# Designing an antibody Fv against Streptomyces ESAT-6

The target is the type VII secretion system (Wss) protein ESAT-6 from Streptomyces, possibly a single domain of it.

Target sequence: MTHSDGDHFGNITGNLFSRVQNATGGDVYVGAPTQDPTALELQRLIAELQQLLTQYATVLPDADGLRDDTEQLGAQLQRDRPNPSVVRGLLDSLTAGAGSVTAVLTAVRSLASFVSGLL

Starting Fv, numbered sequentially along each chain: VH: QVQLVQSGAEVKKPGASVKLSCKASGFTLNSDFVSWVRQAPGQGLEWMGEILLWLDMKNYAQKFQGRVTITADTSTSTAYMELSSLRSEDTAVYYCARERFDKSSLKPFSFPISYASWGQGTLVTVSS VL: DIQMTQSPSSLSASVGDKVTITCHASQGVLGFLAWYQQKPGKAPKPLIYAASNLASGVPSRFSGGGSGADYTLTISSLQPEDFATYYCQQQGNLSSTFGQGTKVEIK

Every structure and outcome here is a computed prediction rather than an experimental measurement.

## 1. Heavy p.Trp54Gln

This CDR-H2 swap gives a far better predicted binder. Heavy Trp54 rests against target Ser116 and Leu119, whereas glutamine keeps only Ser116. A smaller, polar side chain may suit the serine better, though the contacts alone do not explain so large a gain. The mutant becomes the running best.

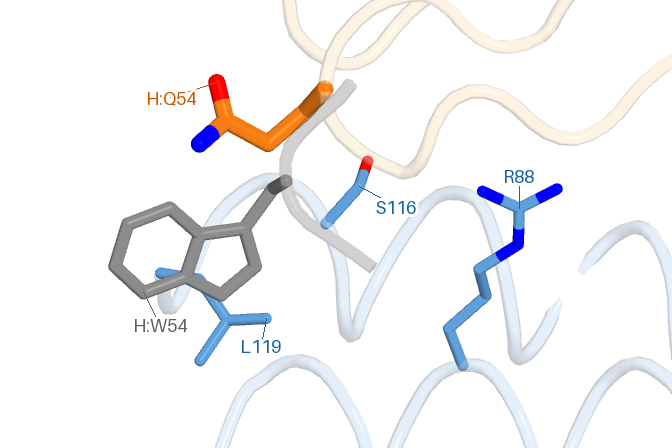
Heavy p.Trp54Gln, with the old side chain gray, the new one orange, and target Arg88, Ser116 and Leu119 blue. Dashes in these pictures mark polar contacts in a single prediction; the text counts only contacts that most of the models share.

## 2. Heavy p.Ser105Ile / light p.Leu94Phe

With this pair, predicted binding goes down. Heavy position 105, in CDR-H3, has no lasting target contact before or after. In CDR-L3, light Phe94 meets target Thr95 and Leu105, as leucine does.

Nearby contacts rearrange: the backbone hydrogen bond of light Gly92 moves from target Thr102 to Thr106, and target Thr102 loses light Phe32 while gaining light Gln27. The larger ring may displace its neighbours, but neither swap is tested alone. Both are dropped.

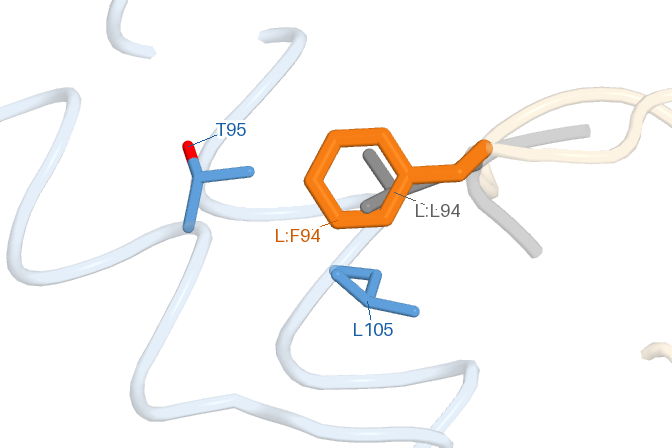
Light p.Leu94Phe beside target Thr95 and Leu105.

## 3. Light p.Leu94Arg

This mutant is expected to bind far worse. The Fv docks differently, with light Arg94 against target Ala96 instead of Thr95 and Leu105. A long, charged side chain probably fits poorly on the largely nonpolar patch that leucine covers. Leucine stays.

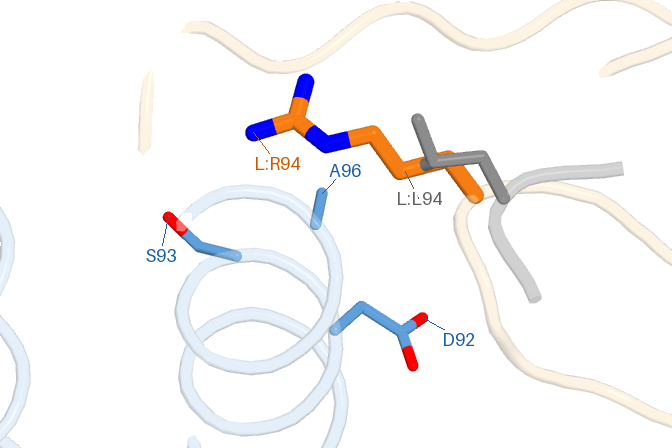
Light p.Leu94Arg near target Asp92, Ser93 and Ala96, with the old binder overlaid on the new pose.

## 4. Heavy p.Glu50Asp

Placed in the running best, this CDR-H2 swap leaves modelled binding about where it was. Both acids form a salt bridge with target Arg109, so the pairing appears to tolerate a side chain one carbon shorter. Glutamate is retained.

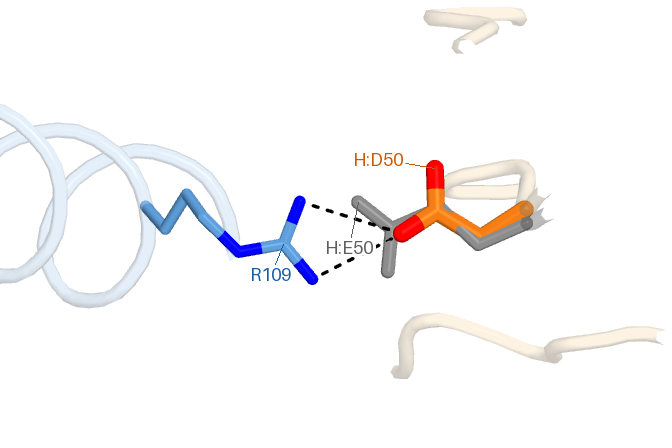
Heavy p.Glu50Asp beside target Arg109.

## 5. Heavy p.Phe109Pro

This CDR-H3 mutant shows a gain in predicted affinity. Heavy Phe109 lies against target Leu45, Glu48, Leu49, Leu52, Ala107 and Ser110, while proline makes no persistent contact. However, the pose shifts, and heavy Lys103 now hydrogen-bonds to target Ser113 and packs against it and Phe114.

Proline restricts the backbone and may favor a loop shape that places other residues better. The swap is carried forward.

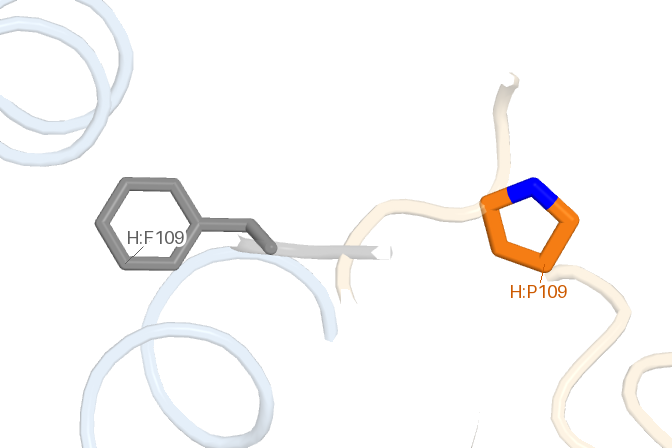
Heavy p.Phe109Pro, with the old binder overlaid on the new pose.

## 6. Heavy p.Ser31Gly / light p.Phe32Gly

Relative to the running best, computed binding moves downward. In CDR-H1, heavy position 31 keeps its hydrogen bond to target Ser113, which uses the backbone. In CDR-L1, removing the light Phe32 ring ends its packing against target Thr102 and Thr106.

Heavy Asn30 gains a backbone hydrogen bond to target Ser116, and heavy Gln54 reaches target Leu119. The missing ring plausibly outweighs these gains, although either glycine could also loosen its loop. Neither is kept.

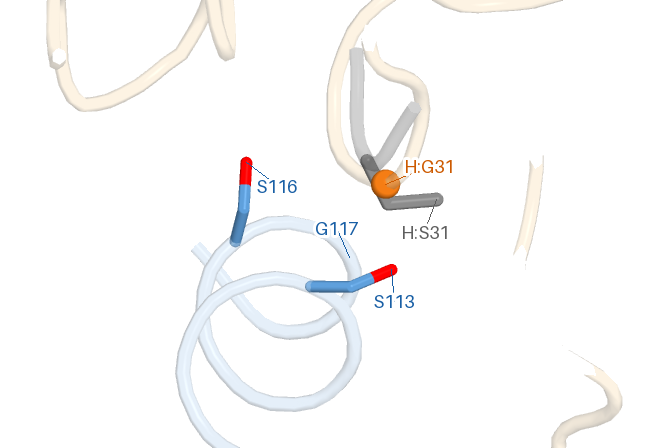
Heavy p.Ser31Gly near target Ser113, Ser116 and Gly117.

## 7. Heavy p.Leu52Ile / heavy p.Leu106Arg

These swaps give a far worse predicted binder. In the running best, heavy Leu52 of CDR-H2 covers target Ala112, Ser113 and Ser116, and heavy Leu106 of CDR-H3 touches target Glu48. The mutant adopts another pose, with the isoleucine at target Pro84 and the arginine lacking a steady partner.

An arginine placed near a glutamate thus need not form a salt bridge. Either swap could cause the loss, and both are discarded.

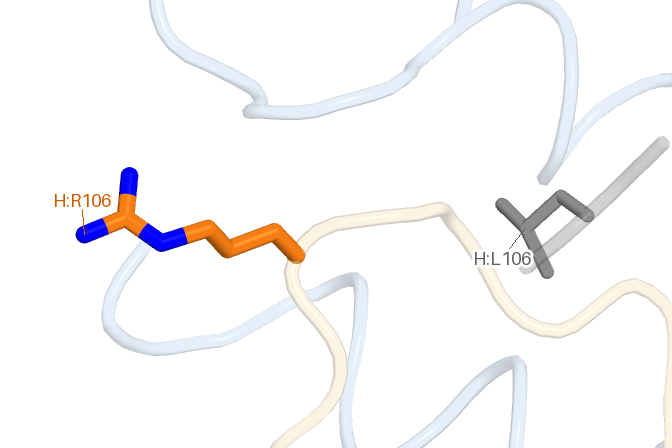
Heavy p.Leu106Arg, with the old binder overlaid on the new pose.

## 8. Heavy p.Phe33Glu

With this CDR-H1 swap, predicted binding falls steeply. Heavy Phe33 lies against target Arg109, but the mutant cannot be placed reliably, so its contacts are unknown. That arginine already pairs with heavy Glu50 and may need a flat ring to rest on more than a second acid. Phenylalanine stays.

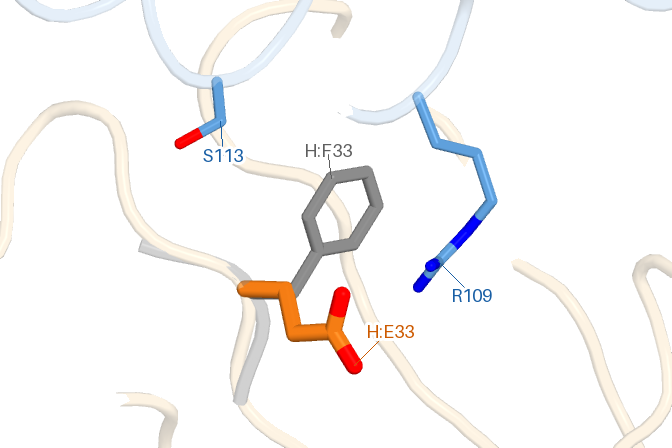
Heavy p.Phe33Glu, overlaid on the earlier pose, with target Arg109 and Ser113.

## 9. Heavy p.Leu55Met / heavy p.Phe101Asp

This mutant is expected to bind far worse. Beforehand, heavy Leu55 of CDR-H2 contacts target Val87 and Ser116, and heavy Phe101 of CDR-H3 spans target Arg109, Ser110 and Ser113. Afterwards, no dependable pose emerges.

Trading a ring for a small acid is the more drastic change and the likelier cause, but the effects are not separated. Neither swap is kept.

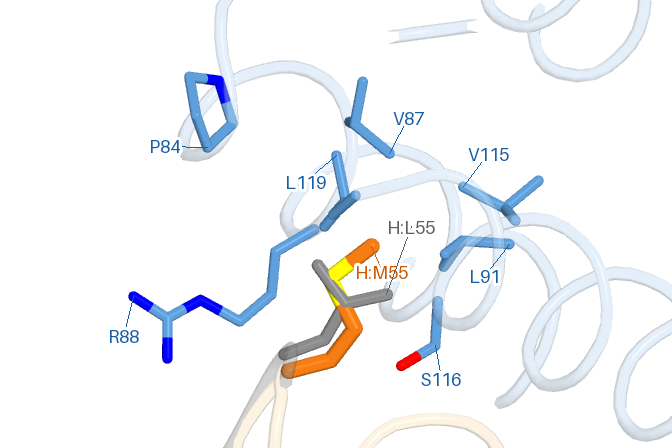
Heavy p.Leu55Met with target residues including Val87, Arg88 and Ser116.

## 10. Heavy p.Phe33Pro / heavy p.Leu52Ile

Placed in the running best, this pair greatly weakens modelled binding. The Fv sits differently: heavy position 33 leaves target Arg109 and only grazes Ser85 and Arg88, while heavy position 52 leaves target Ala112, Ser113 and Ser116 for Pro84.

Both mutants containing heavy Ile52 change pose, hinting that branching near the backbone fits poorly here, although losing the ring could suffice. The running best is unchanged.

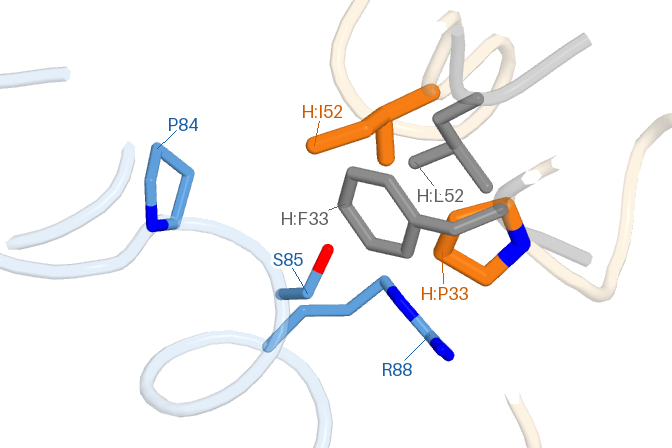
Heavy p.Phe33Pro / heavy p.Leu52Ile near target Pro84, Ser85 and Arg88, with the old binder overlaid on the new pose.

## 11. Heavy p.Lys103Arg / light p.Asn93Thr

This mutant shows a gain in predicted affinity. In CDR-H3, heavy Arg103 keeps lysine's hydrogen bond to target Ser113 and its contact with Phe114. It adds packing against target Leu45, a backbone hydrogen bond to target Arg44, and hydrogen bonds to target Ser110, including its backbone.

In CDR-L3, light Asn93 only brushes target Leu105, and threonine brushes Thr102 as well. Elsewhere, heavy Leu55 trades target Val87 for a backbone hydrogen bond to Arg88. Arginine's extra hydrogen-bond donors plausibly help, but neither swap is isolated. Both are carried forward.

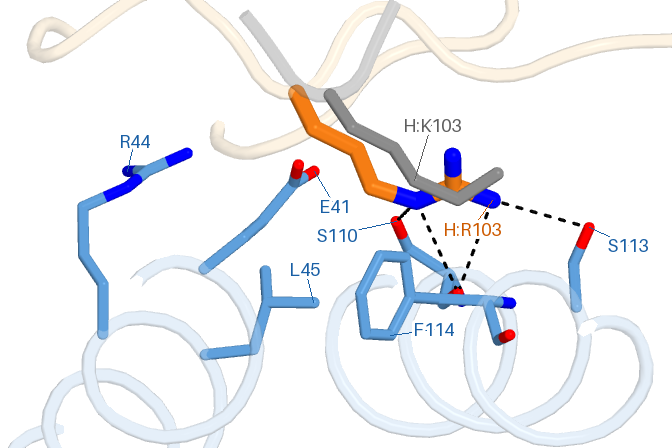
Heavy p.Lys103Arg among target Arg44, Leu45, Ser110, Ser113 and Phe114.

## 12. Light p.Gln91Leu

After this CDR-L3 swap, computed binding hardly moves. Glutamine and leucine both just skim target Thr106, probably too lightly for polarity to matter. Glutamine stays.

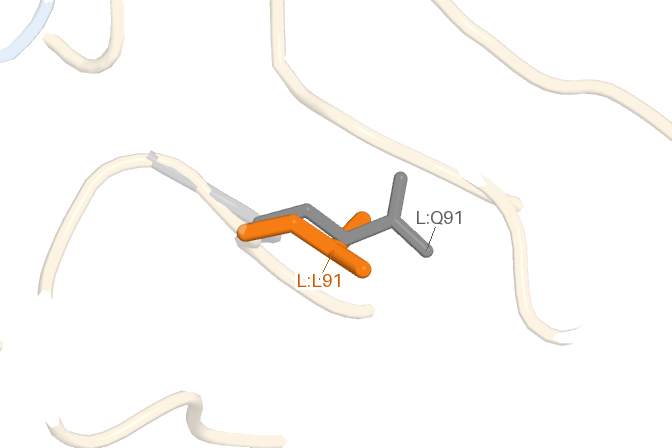
Close-up of light p.Gln91Leu.

## 13. Heavy p.Leu55Phe

This swap gives a worse predicted binder. Phenylalanine keeps leucine's contacts with target Arg88 and Ser116 and adds target Val87, Leu91, Val115 and Leu119. These contacts do not explain the loss, though crowding is possible: touching more residues need not mean fitting better. Leucine is retained.

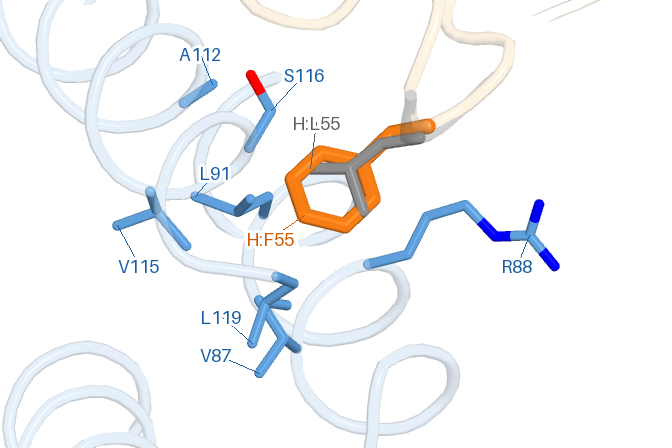
Heavy p.Leu55Phe among target Val87, Arg88, Leu91, Val115, Ser116 and Leu119.

## 14. Heavy p.Phe33Tyr / light p.Ser96Phe

With this pair, predicted binding goes down. Heavy Tyr33 keeps target Arg109 but loses Ser113. In CDR-L3, light Phe96 also reaches target Arg109, whereas serine has no stable contact.

Heavy Met57 gains target Arg88 and Asp92, while packing is lost between heavy Leu55 and target Arg88, and between light Leu94 and target Thr95. Added bulk around target Arg109 may unsettle the interface, through either swap or both. Neither is kept.

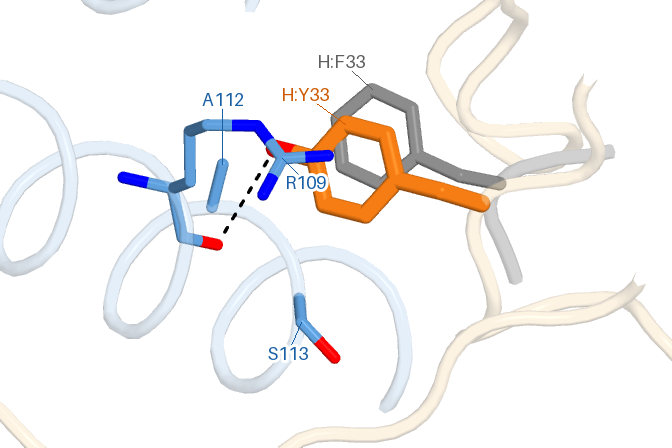
Heavy p.Phe33Tyr beside target Arg109, Ala112 and Ser113.

## What the target wants

The best design is mutant 11, carrying heavy p.Trp54Gln / heavy p.Phe109Pro / heavy p.Lys103Arg / light p.Asn93Thr. It is predicted to bind far better than the start, with a confidently modelled interface.

Final sequence: VH: QVQLVQSGAEVKKPGASVKLSCKASGFTLNSDFVSWVRQAPGQGLEWMGEILLQLDMKNYAQKFQGRVTITADTSTSTAYMELSSLRSEDTAVYYCARERFDRSSLKPPSFPISYASWGQGTLVTVSS VL: DIQMTQSPSSLSASVGDKVTITCHASQGVLGFLAWYQQKPGKAPKPLIYAASNLASGVPSRFSGGGSGADYTLTISSLQPEDFATYYCQQQGTLSSTFGQGTKVEIK

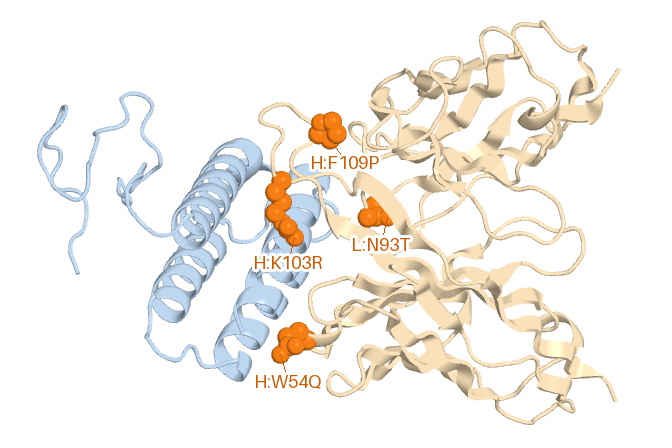
The final complex, with the target pale blue, the binder pale orange, and side chains that differ from the start as orange spheres.

The predictions favor a binder centred on the target helix around Arg109 and Ser113, with phenylalanines at heavy 33 and 101, either acid at heavy 50, and leucine at heavy 52. They prefer glutamine to tryptophan at heavy 54, and leucine to phenylalanine at heavy 55.

In CDR-H3 they favor proline at heavy 109 and a hydrogen-bonding arginine at heavy 103, the latter tested only alongside light Thr93. Target Leu45, Glu48 and Ala107 still meet a ring, now heavy Phe111. Light Phe32 and Leu94 supply nonpolar cover for target Thr102, Thr106, Thr95 and Leu105.

The predictions argue against acid at heavy 33 and arginine at light 94. Less certainly, because the evidence comes from paired swaps, they also discourage isoleucine at heavy 52, removing the rings at heavy 101 or light 32, and adding bulk around target Arg109.